# Fitting a nanobody to ribosomal protein uS8

A protein surface that mixes exposed backbone, small hydrophobic patches and charges of both signs poses a chemical problem: a binder must compensate for the water it strips from polar groups while fitting the nonpolar ones between them. The site here, on small ribosomal subunit protein uS8, was such a surface, built from strands, loops and part of a helix. All structures were computed, and calculation rather than experiment decided whether each change helped binding, hurt it or left it alone.

Target sequence: MFVVWQTTRVHPPFWRMPVVFPRTCCKRRTAGSDESEFLKGDMTDTIADMITRLRNGYAAHKTTVDMPHSKQKEAIGRLLEKEQYIEKLEVTGEGVEKALVLSLKYTEKRPVLTGIVRLSKPGLRKYSPANRIPRSLGGYGLTIVSTSMGIMSDKEAKKKGVGGELLCSVW

Starting nanobody: QVQLVESGGGLVQAEGSLRLSCLVSGDVDDLSLMGWYRQAPGKQREFVARIYQYGETNYADSVRGRFTISKDNSKKTLYLQMGSLQPEDTAVYYCRLYYGGDYWGQGTQVTVSS

Folding the sequences together gives this model.
Amino acid sequence: MFVVWQTTRVHPPFWRMPVVFPRTCCKRRTAGSDESEFLKGDMTDTIADMITRLRNGYAAHKTTVDMPHSKQKEAIGRLLEKEQYIEKLEVTGEGVEKALVLSLKYTEKRPVLTGIVRLSKPGLRKYSPANRIPRSLGGYGLTIVSTSMGIMSDKEAKKKGVGGELLCSVW
Amino acid sequence: QVQLVESGGGLVQAEGSLRLSCLVSGDVDDLSLMGWYRQAPGKQREFVARIYQYGETNYADSVRGRFTISKDNSKKTLYLQMGSLQPEDTAVYYCRLYYGGDYWGQGTQVTVSS
């Protein structure tokens, strides 16, 4: 016989209680006008957008993928270029019109980048110390980490002894 | 060799509308990063609007809400629908394509009279 439930709710050992929380979020509602469904969440996760464009571009065998510029996306793209998952990253335009163009890499007509997933999300951040950064594909892939020393690979972060926010996993 | 040819410019009254087109010819398999720029007399060329590979758009603050960029991949054509035109929109408008390098059209004149 075994017990799998635990407490808690309401009654303090002796005193009284409060109730807890919630919060939570959601609601419902309303959305009053043009909410434009999900306009908020999708607009704030530009890294997830970059990942989607990369996956779609490779699935359609595109030569290049473009997207609006951001410092995080540029840093991720330069790391993908360094690790040979893409042919090159180019920044074009100036100021607010800057854009990124990523040239996709294929070997024998097959994408070099076979998978990429978002790890930390704006609503649920994921962090790791240097010695616990998850390995992508058992160490043959790449985990991209945002650290105080910049965006870098899991291997580089471990070598430098820094942890950080886990952005995405690539293989 | 890729060429861009703009058309649709001309003279229009203030508050009027005009639609520019940019035909892309040559060996281009996708209208990826394209945009419109303009150069008024005595001024530097400035950004007007951009459209990305998957259809997202970005506009200069001075034209936001009045201009709409769009494209038709099957016709290899980029468009700029200009509404509520004002004299300060008078300029030569240039089409730009980034496809392994920068390509620019020759420009089309837009003149807005008051």
């Amino acid at each position: 016989m075994f017990v799998v439930w635990q407490t808690t709710r309401v009654h303090p050992p002796f005193w009284r209680m409060p109730v807890v929380f919630p919060r939570t979020c959601c609601k419902r509602r309303t959305a009053g006008s043009d909410e434009s469904e999900f306009l908020k969440g999708d607009m704030t996760d530009t890294i997830a957008d970059m990942i989607t464009r990369l996956r779609n571009g490779y699935a359609a065998h595109k030569t290049t993928v473009d997207m609006p510029h951001s410092k995080q996306k540029e840093a991720i793209g330069r790391l993908l270029e360094k690790e040979q998952y893409i042919e090159k990253l180019e920044v074009t335009g100036e100021g607010v019109e800057k854009a990124l163009v990523l040239s996709l890499k294929y070997t024998e007509k097959r994408p070099v980048l076979t998978g990429i997933v978002r790890l930390s999300k704006p609503g649920l951040r994921k962090y790791s110390p240097a010695n616990r950064i998850p390995r992508s594909l058992g160490g043959y892939g790449l985990t991209i980490v945002s650290t105080s020393m910049g965006i870098m690979s899991d291997k580089e972060a471990k070598k430098k002894g820094v942890g950080g926010e886990l952005l995405c996993s690539v293989w | 060799q890729v060429q861009l040819v703009e058309s649709g410019g001309g003279l229009v009254q203030a508050e009027g509308s005009l639609r520019l087109s940019c035909l892309v010819s040559g060996d281009v398999d996708d209208l990826s990063l394209m945009g419109w720029y303009r150069q008024a007399p005595g001024k530097q060329r400035e950004f007007v609007a951009r459209i990305y590979q998957y259809g997202e758009t970005n506009y200069a603050d001075s034209v936001r809400g009045r201009f709409t960029i769009s494209k038709d991949n099957s016709k290899k054509t980029l468009y700029l629908q200009m509404g509520s035109l004002q004299p300060e929109d008078t300029a030569v408008y240039y089409c730009r394509l980034y496809y392994g390098g920068d390509y620019w059209g020759q420009g089309t004149q837009v003149t807005v009279s008051s």

Residues are numbered sequentially along each chain, not by an antibody scheme. Each design was made from the template, meaning the best design up to that point.

## Y52->I/R96->W

The binder's Y52, in CDR2, lay against target D66, M67, P68 and A99, while R96, in CDR3, hydrogen-bonded to target T92. Replacing them with isoleucine and tryptophan made the design far less likely to bind, by the model. No reliable pose emerged. Losing the broad aromatic contact was a plausible cause, but the two substitutions could not be separated.

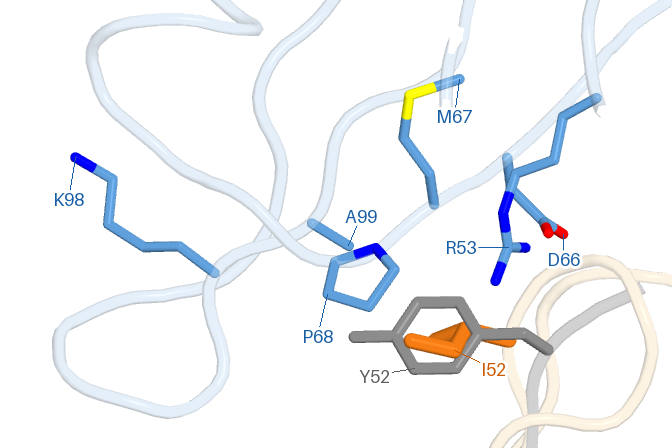
Y52->I laid onto the template's pose, with the old side chain gray, the new one orange, and target residues including D66, M67, P68 and A99 blue. Throughout, dashed lines are the polar contacts of just the one model drawn; some don't hold up in repeat predictions, and the text doesn't count them.

## R50->P

Proline replaced CDR2's R50, which rested on target E97 and hydrogen-bonded to its backbone. The design ranked far worse and could not be placed with confidence. Proline cannot donate that hydrogen bond, and its ring may also have distorted the binder's backbone.

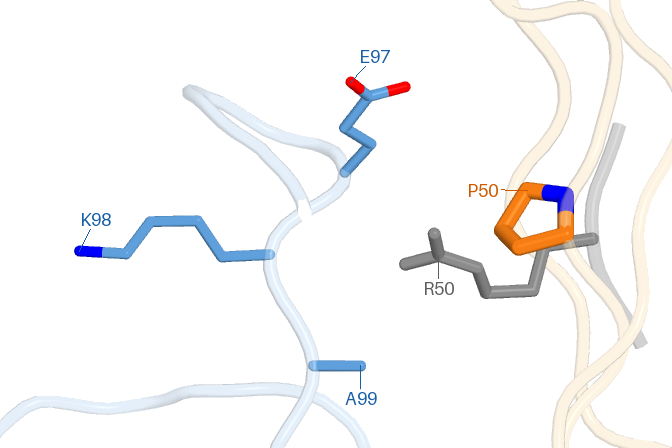
R50->P laid onto the template's pose, beside target E97, K98 and A99.

## Y54->A/N58->T

In CDR2, Y54 lay against target R53 and N56, and N58 grazed target V96. With alanine and threonine in their places, the design was predicted to bind better and became the template. A54 only brushed R53, and T58 made similarly faint contact with V96. The contacts did not explain the gain, though the ring at 54 was evidently dispensable.

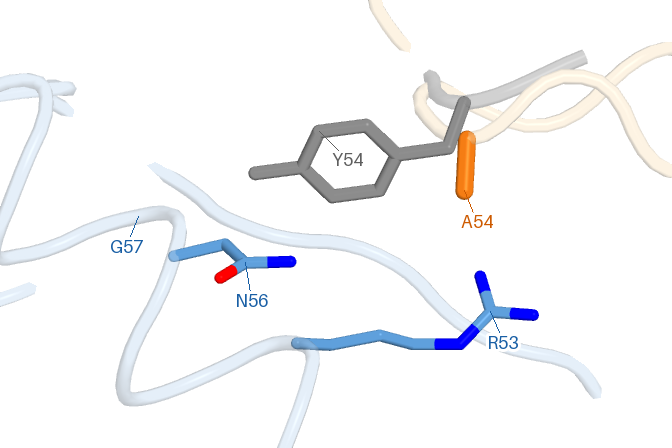
Y54->A, with target R53, N56 and G57.

## Y52->V/Q53->W

Valine replaced the binder's Y52, which covered the target patch around P68. Tryptophan replaced Q53, which hydrogen-bonded to the backbone of target T64 and, through its own backbone, to D66. The pair was predicted to destabilize the complex greatly, and no dependable pose was found. Both designs that traded Y52 for a smaller branched residue fared badly, suggesting that the ring mattered, although neither changed it alone.

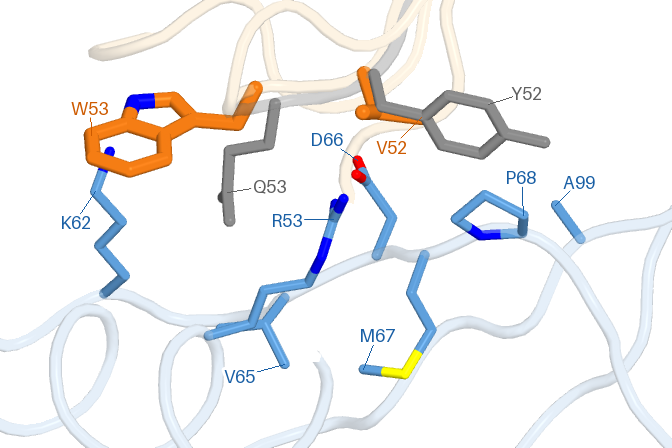
Y52->V/Q53->W laid onto the template's pose, near target V65, D66, M67 and P68.

## E56->D

CDR2's E56 formed a salt bridge with target R53 but also sat near the negatively charged target D49. Shortened to aspartate, it gave a design predicted to bind far more tightly, which became the template. D56 kept the bridge without the close approach to D49. Removing one methylene probably relieved repulsion while preserving attraction.

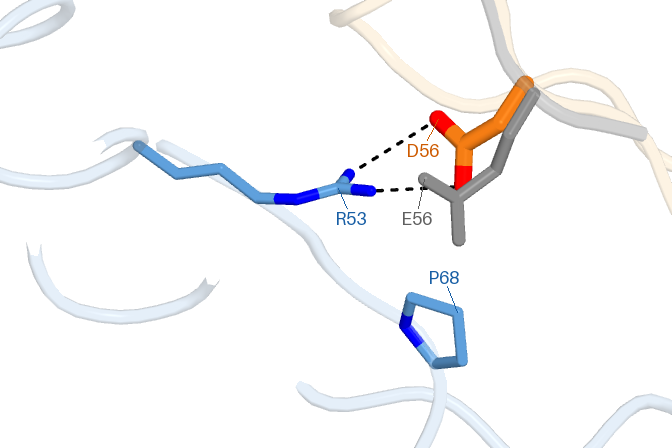
E56->D, with target R53 and P68.

## Y98->R/Y99->G

In CDR3, Y98 hydrogen-bonded to target E90 and lay against E90, T92 and V101, whereas Y99 had no lasting contact. Substituting arginine and glycine was predicted to stabilize the complex, and both were carried forward. R98 formed a salt bridge with E90, and G99 made no consistent contact.

CDR1 also adjusted. D30 exchanged its bridge to target K62 for hydrogen bonds to T63, D29 let go of T63, S32 met target D66, and L33 left target A99. The new charge pair may have driven the gain, but neither substitution was tested alone.

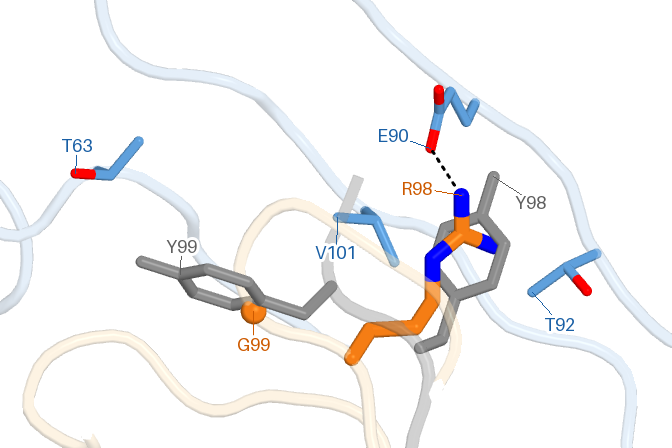
Y98->R/Y99->G, with target T63, E90, T92 and V101.

## L33->Y/Y59->T

CDR1's L33 nestled against target D66 and V101, its backbone hydrogen-bonded to D66, while CDR2's Y59 skimmed target V96. The design with tyrosine and threonine here ranked far worse. Y33 hardly reached D66, T59 still skimmed V96, and the binder's R50 lost the salt bridge it now had with target E97. The larger ring probably fitted poorly where leucine had sat, though a cost from T59 could not be excluded.

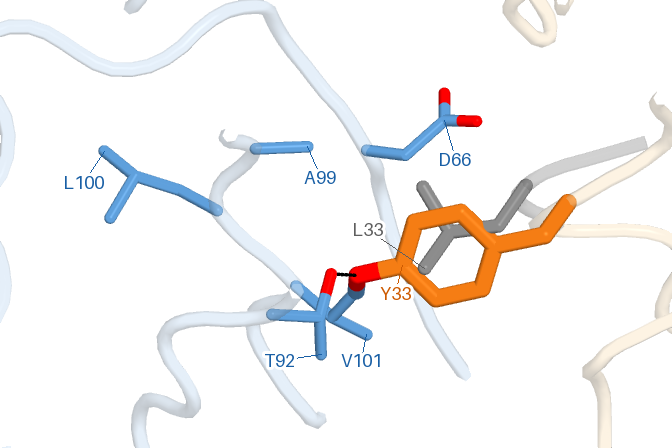
L33->Y, with target D66, A99 and V101.

## R50->K

Lysine replaced the binder's R50, which held target E97 through packing, a salt bridge and a hydrogen bond to its backbone. Predicted binding was weaker. K50 kept the packing and hydrogen bond but not the bridge, and the bridge from binder R98 to target E90 also disappeared. Positive charge alone seemed insufficient, perhaps because arginine's longer, forked side chain can reach backbone and carboxylate together.

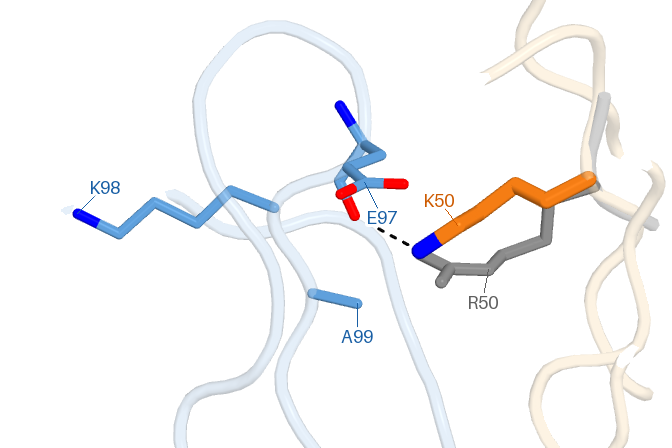
R50->K, with target E97, K98 and A99.

## D56->N/T58->N

The binder's D56 paired with target R53, and T58 by now rested on target V96. With asparagine at both positions, the model found binding far less likely and gave no trustworthy pose. Neutralizing D56 would remove its salt bridge, a likely cost, although the return to N58 may have contributed.

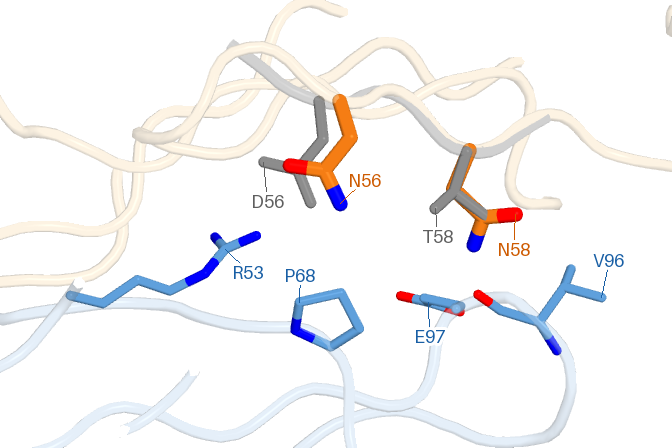
D56->N/T58->N laid onto the template's pose, near target R53, P68 and V96.

## T58->W/R98->S

Tryptophan replaced the binder's T58, which touched target V96, and serine replaced R98, the partner of target E90. This design was predicted to bind much worse. W58 still met V96, but S98 had no stable contact, and the pose moved, costing some CDR1 and framework contacts. Serine was presumably too short to engage E90, and the bulk of tryptophan may have encouraged the shift.

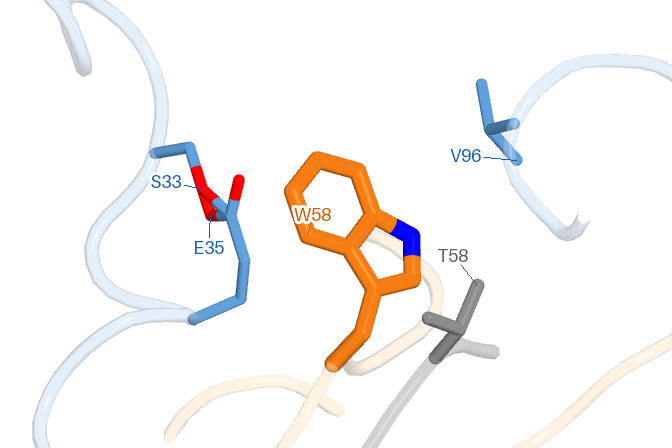
T58->W, with target S33, E35 and V96.

## D30->N/T58->R

CDR1's D30 leaned on target K62 and hydrogen-bonded to T63, while CDR2's T58 sat against target V96. With asparagine and arginine substituted, the design ranked about the same, and the template stayed. N30 retained K62 and the T63 backbone and added hydrogen bonds to target T64. R58 reached target P68 as well as V96. Both positions appeared tolerant, and extra contacts brought no clear benefit.

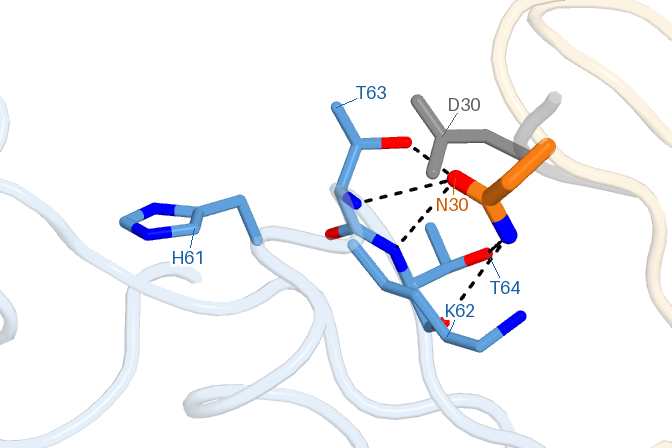
D30->N, with target K62, T63 and T64.

## S32->T/Y59->I

Threonine replaced the binder's S32, which touched target D66, and isoleucine replaced Y59, at the fringe of target V96. Predicted binding was essentially unchanged, so neither was kept. T32 added contact with target T64, while I59 remained marginal. The similar result suggested that the ring at 59 contributed little.

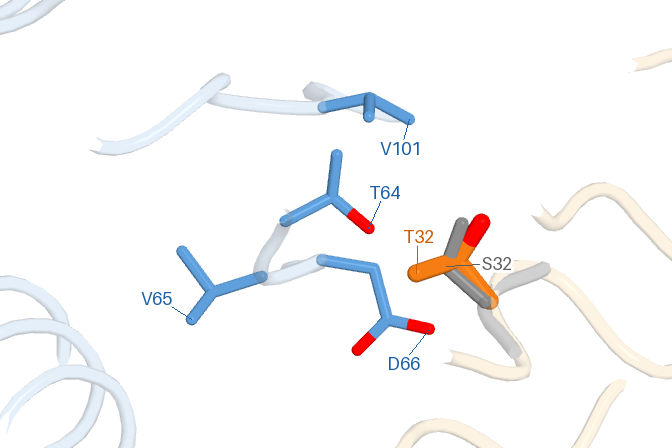
S32->T, with target T64, V65, D66 and V101.

## R50->I/D56->W

The binder's R50 and D56 formed salt bridges with target E97 and R53, respectively. Exchanging them for isoleucine and tryptophan was predicted to destabilize the complex. I50 merely lay against E97, W56 settled on target P68, and CDR1 rearranged its contacts. Nonpolar packing apparently did not repay the lost polar interactions.

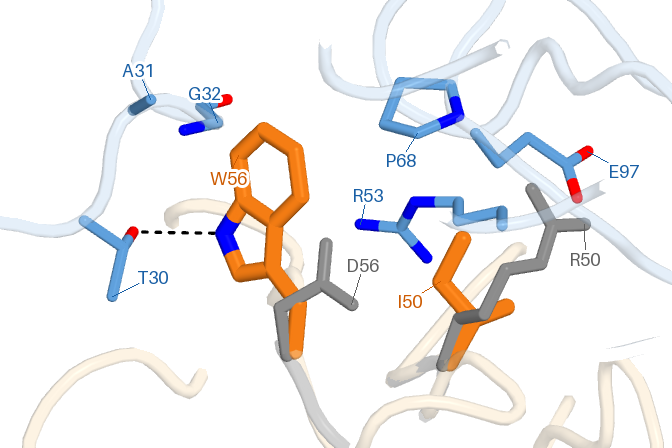
R50->I/D56->W, with the old binder laid onto the new pose, near target R53, P68 and E97.

## L33->R/R98->W

Arginine replaced the binder's L33, which contacted target D66 and V101, and tryptophan replaced R98, which bridged to target E90. The design was predicted to bind far more weakly. R33 kept the packing and hydrogen-bonded to target T64, but lost the backbone bond to D66. W98 found no steady partner. These losses probably outweighed a new bridge from binder R50 to target D66.

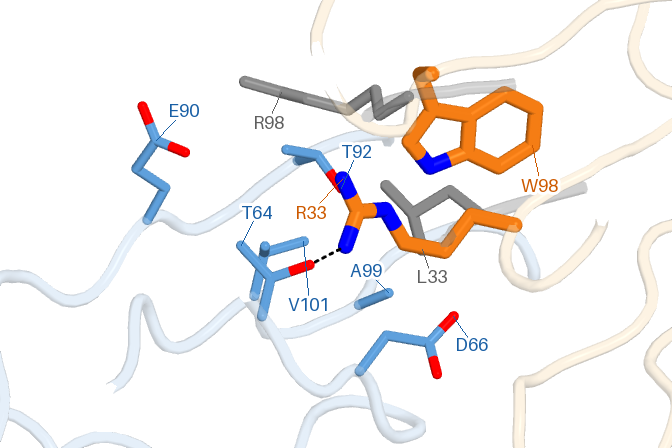
L33->R/R98->W, with target T64, D66, E90 and V101.

## D56->E

The binder's D56, paired with target R53, was lengthened back to glutamate. The design ranked worse. E56 kept the bridge but again approached target D49, and the pose shifted. This supported the inference that the shorter acid avoided repulsion.

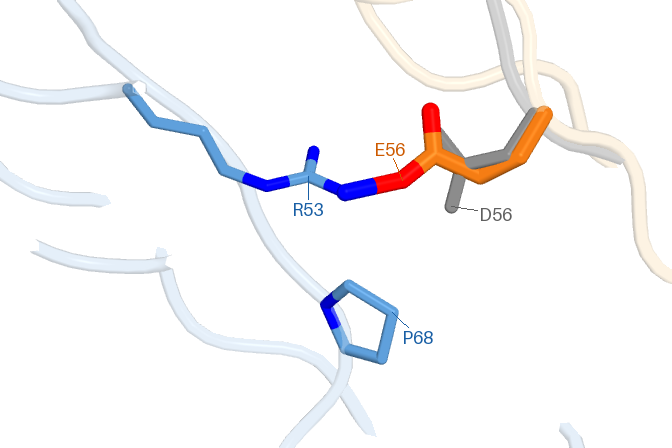
D56->E, with the old binder laid onto the new pose, beside target R53 and P68.

## The final design: Y54->A/E56->D/N58->T/Y98->R/Y99->G

The best design was the template established by Y98->R/Y99->G. It ranked far better than the start, and its interface was predicted with confidence.

Final sequence: QVQLVESGGGLVQAEGSLRLSCLVSGDVDDLSLMGWYRQAPGKQREFVARIYQAGDTTYADSVRGRFTISKDNSKKTLYLQMGSLQPEDTAVYYCRLRGGGDYWGQGTQVTVSS

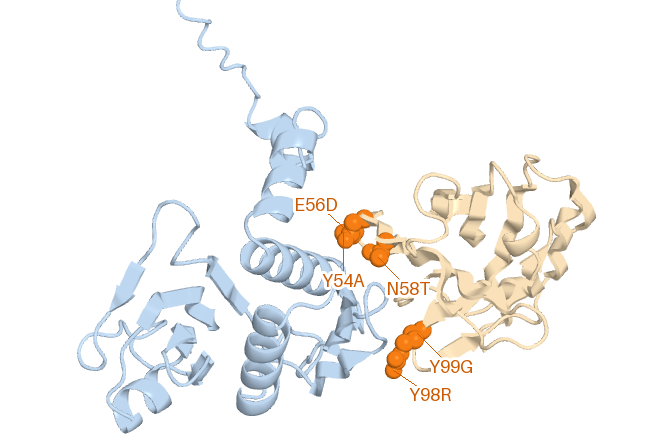
The final complex, with the target pale blue, the binder pale orange, and side chains that differ from the start as orange spheres.

The predictions favored precisely placed charges on the binder: aspartate at 56 facing target R53, arginine at 50 facing E97, and probably arginine at 98 facing E90. Single substitutions supported the first two, where even glutamate or lysine did worse. The binder's R96, Y37 and F47 also gathered around target E97.

Alongside these charges, the predictions favored keeping the binder's aromatic Y52, aliphatic L33 and polar Q53 around target D66, although that evidence came from paired substitutions. Binder positions 30, 32, 58 and 59 accepted some variation, and 54 and 99 needed no ring. The changes to avoid were proline at 50, bulkier residues at 33 or 53, smaller ones at 52, and uncharged replacements at 50, 56 or 98.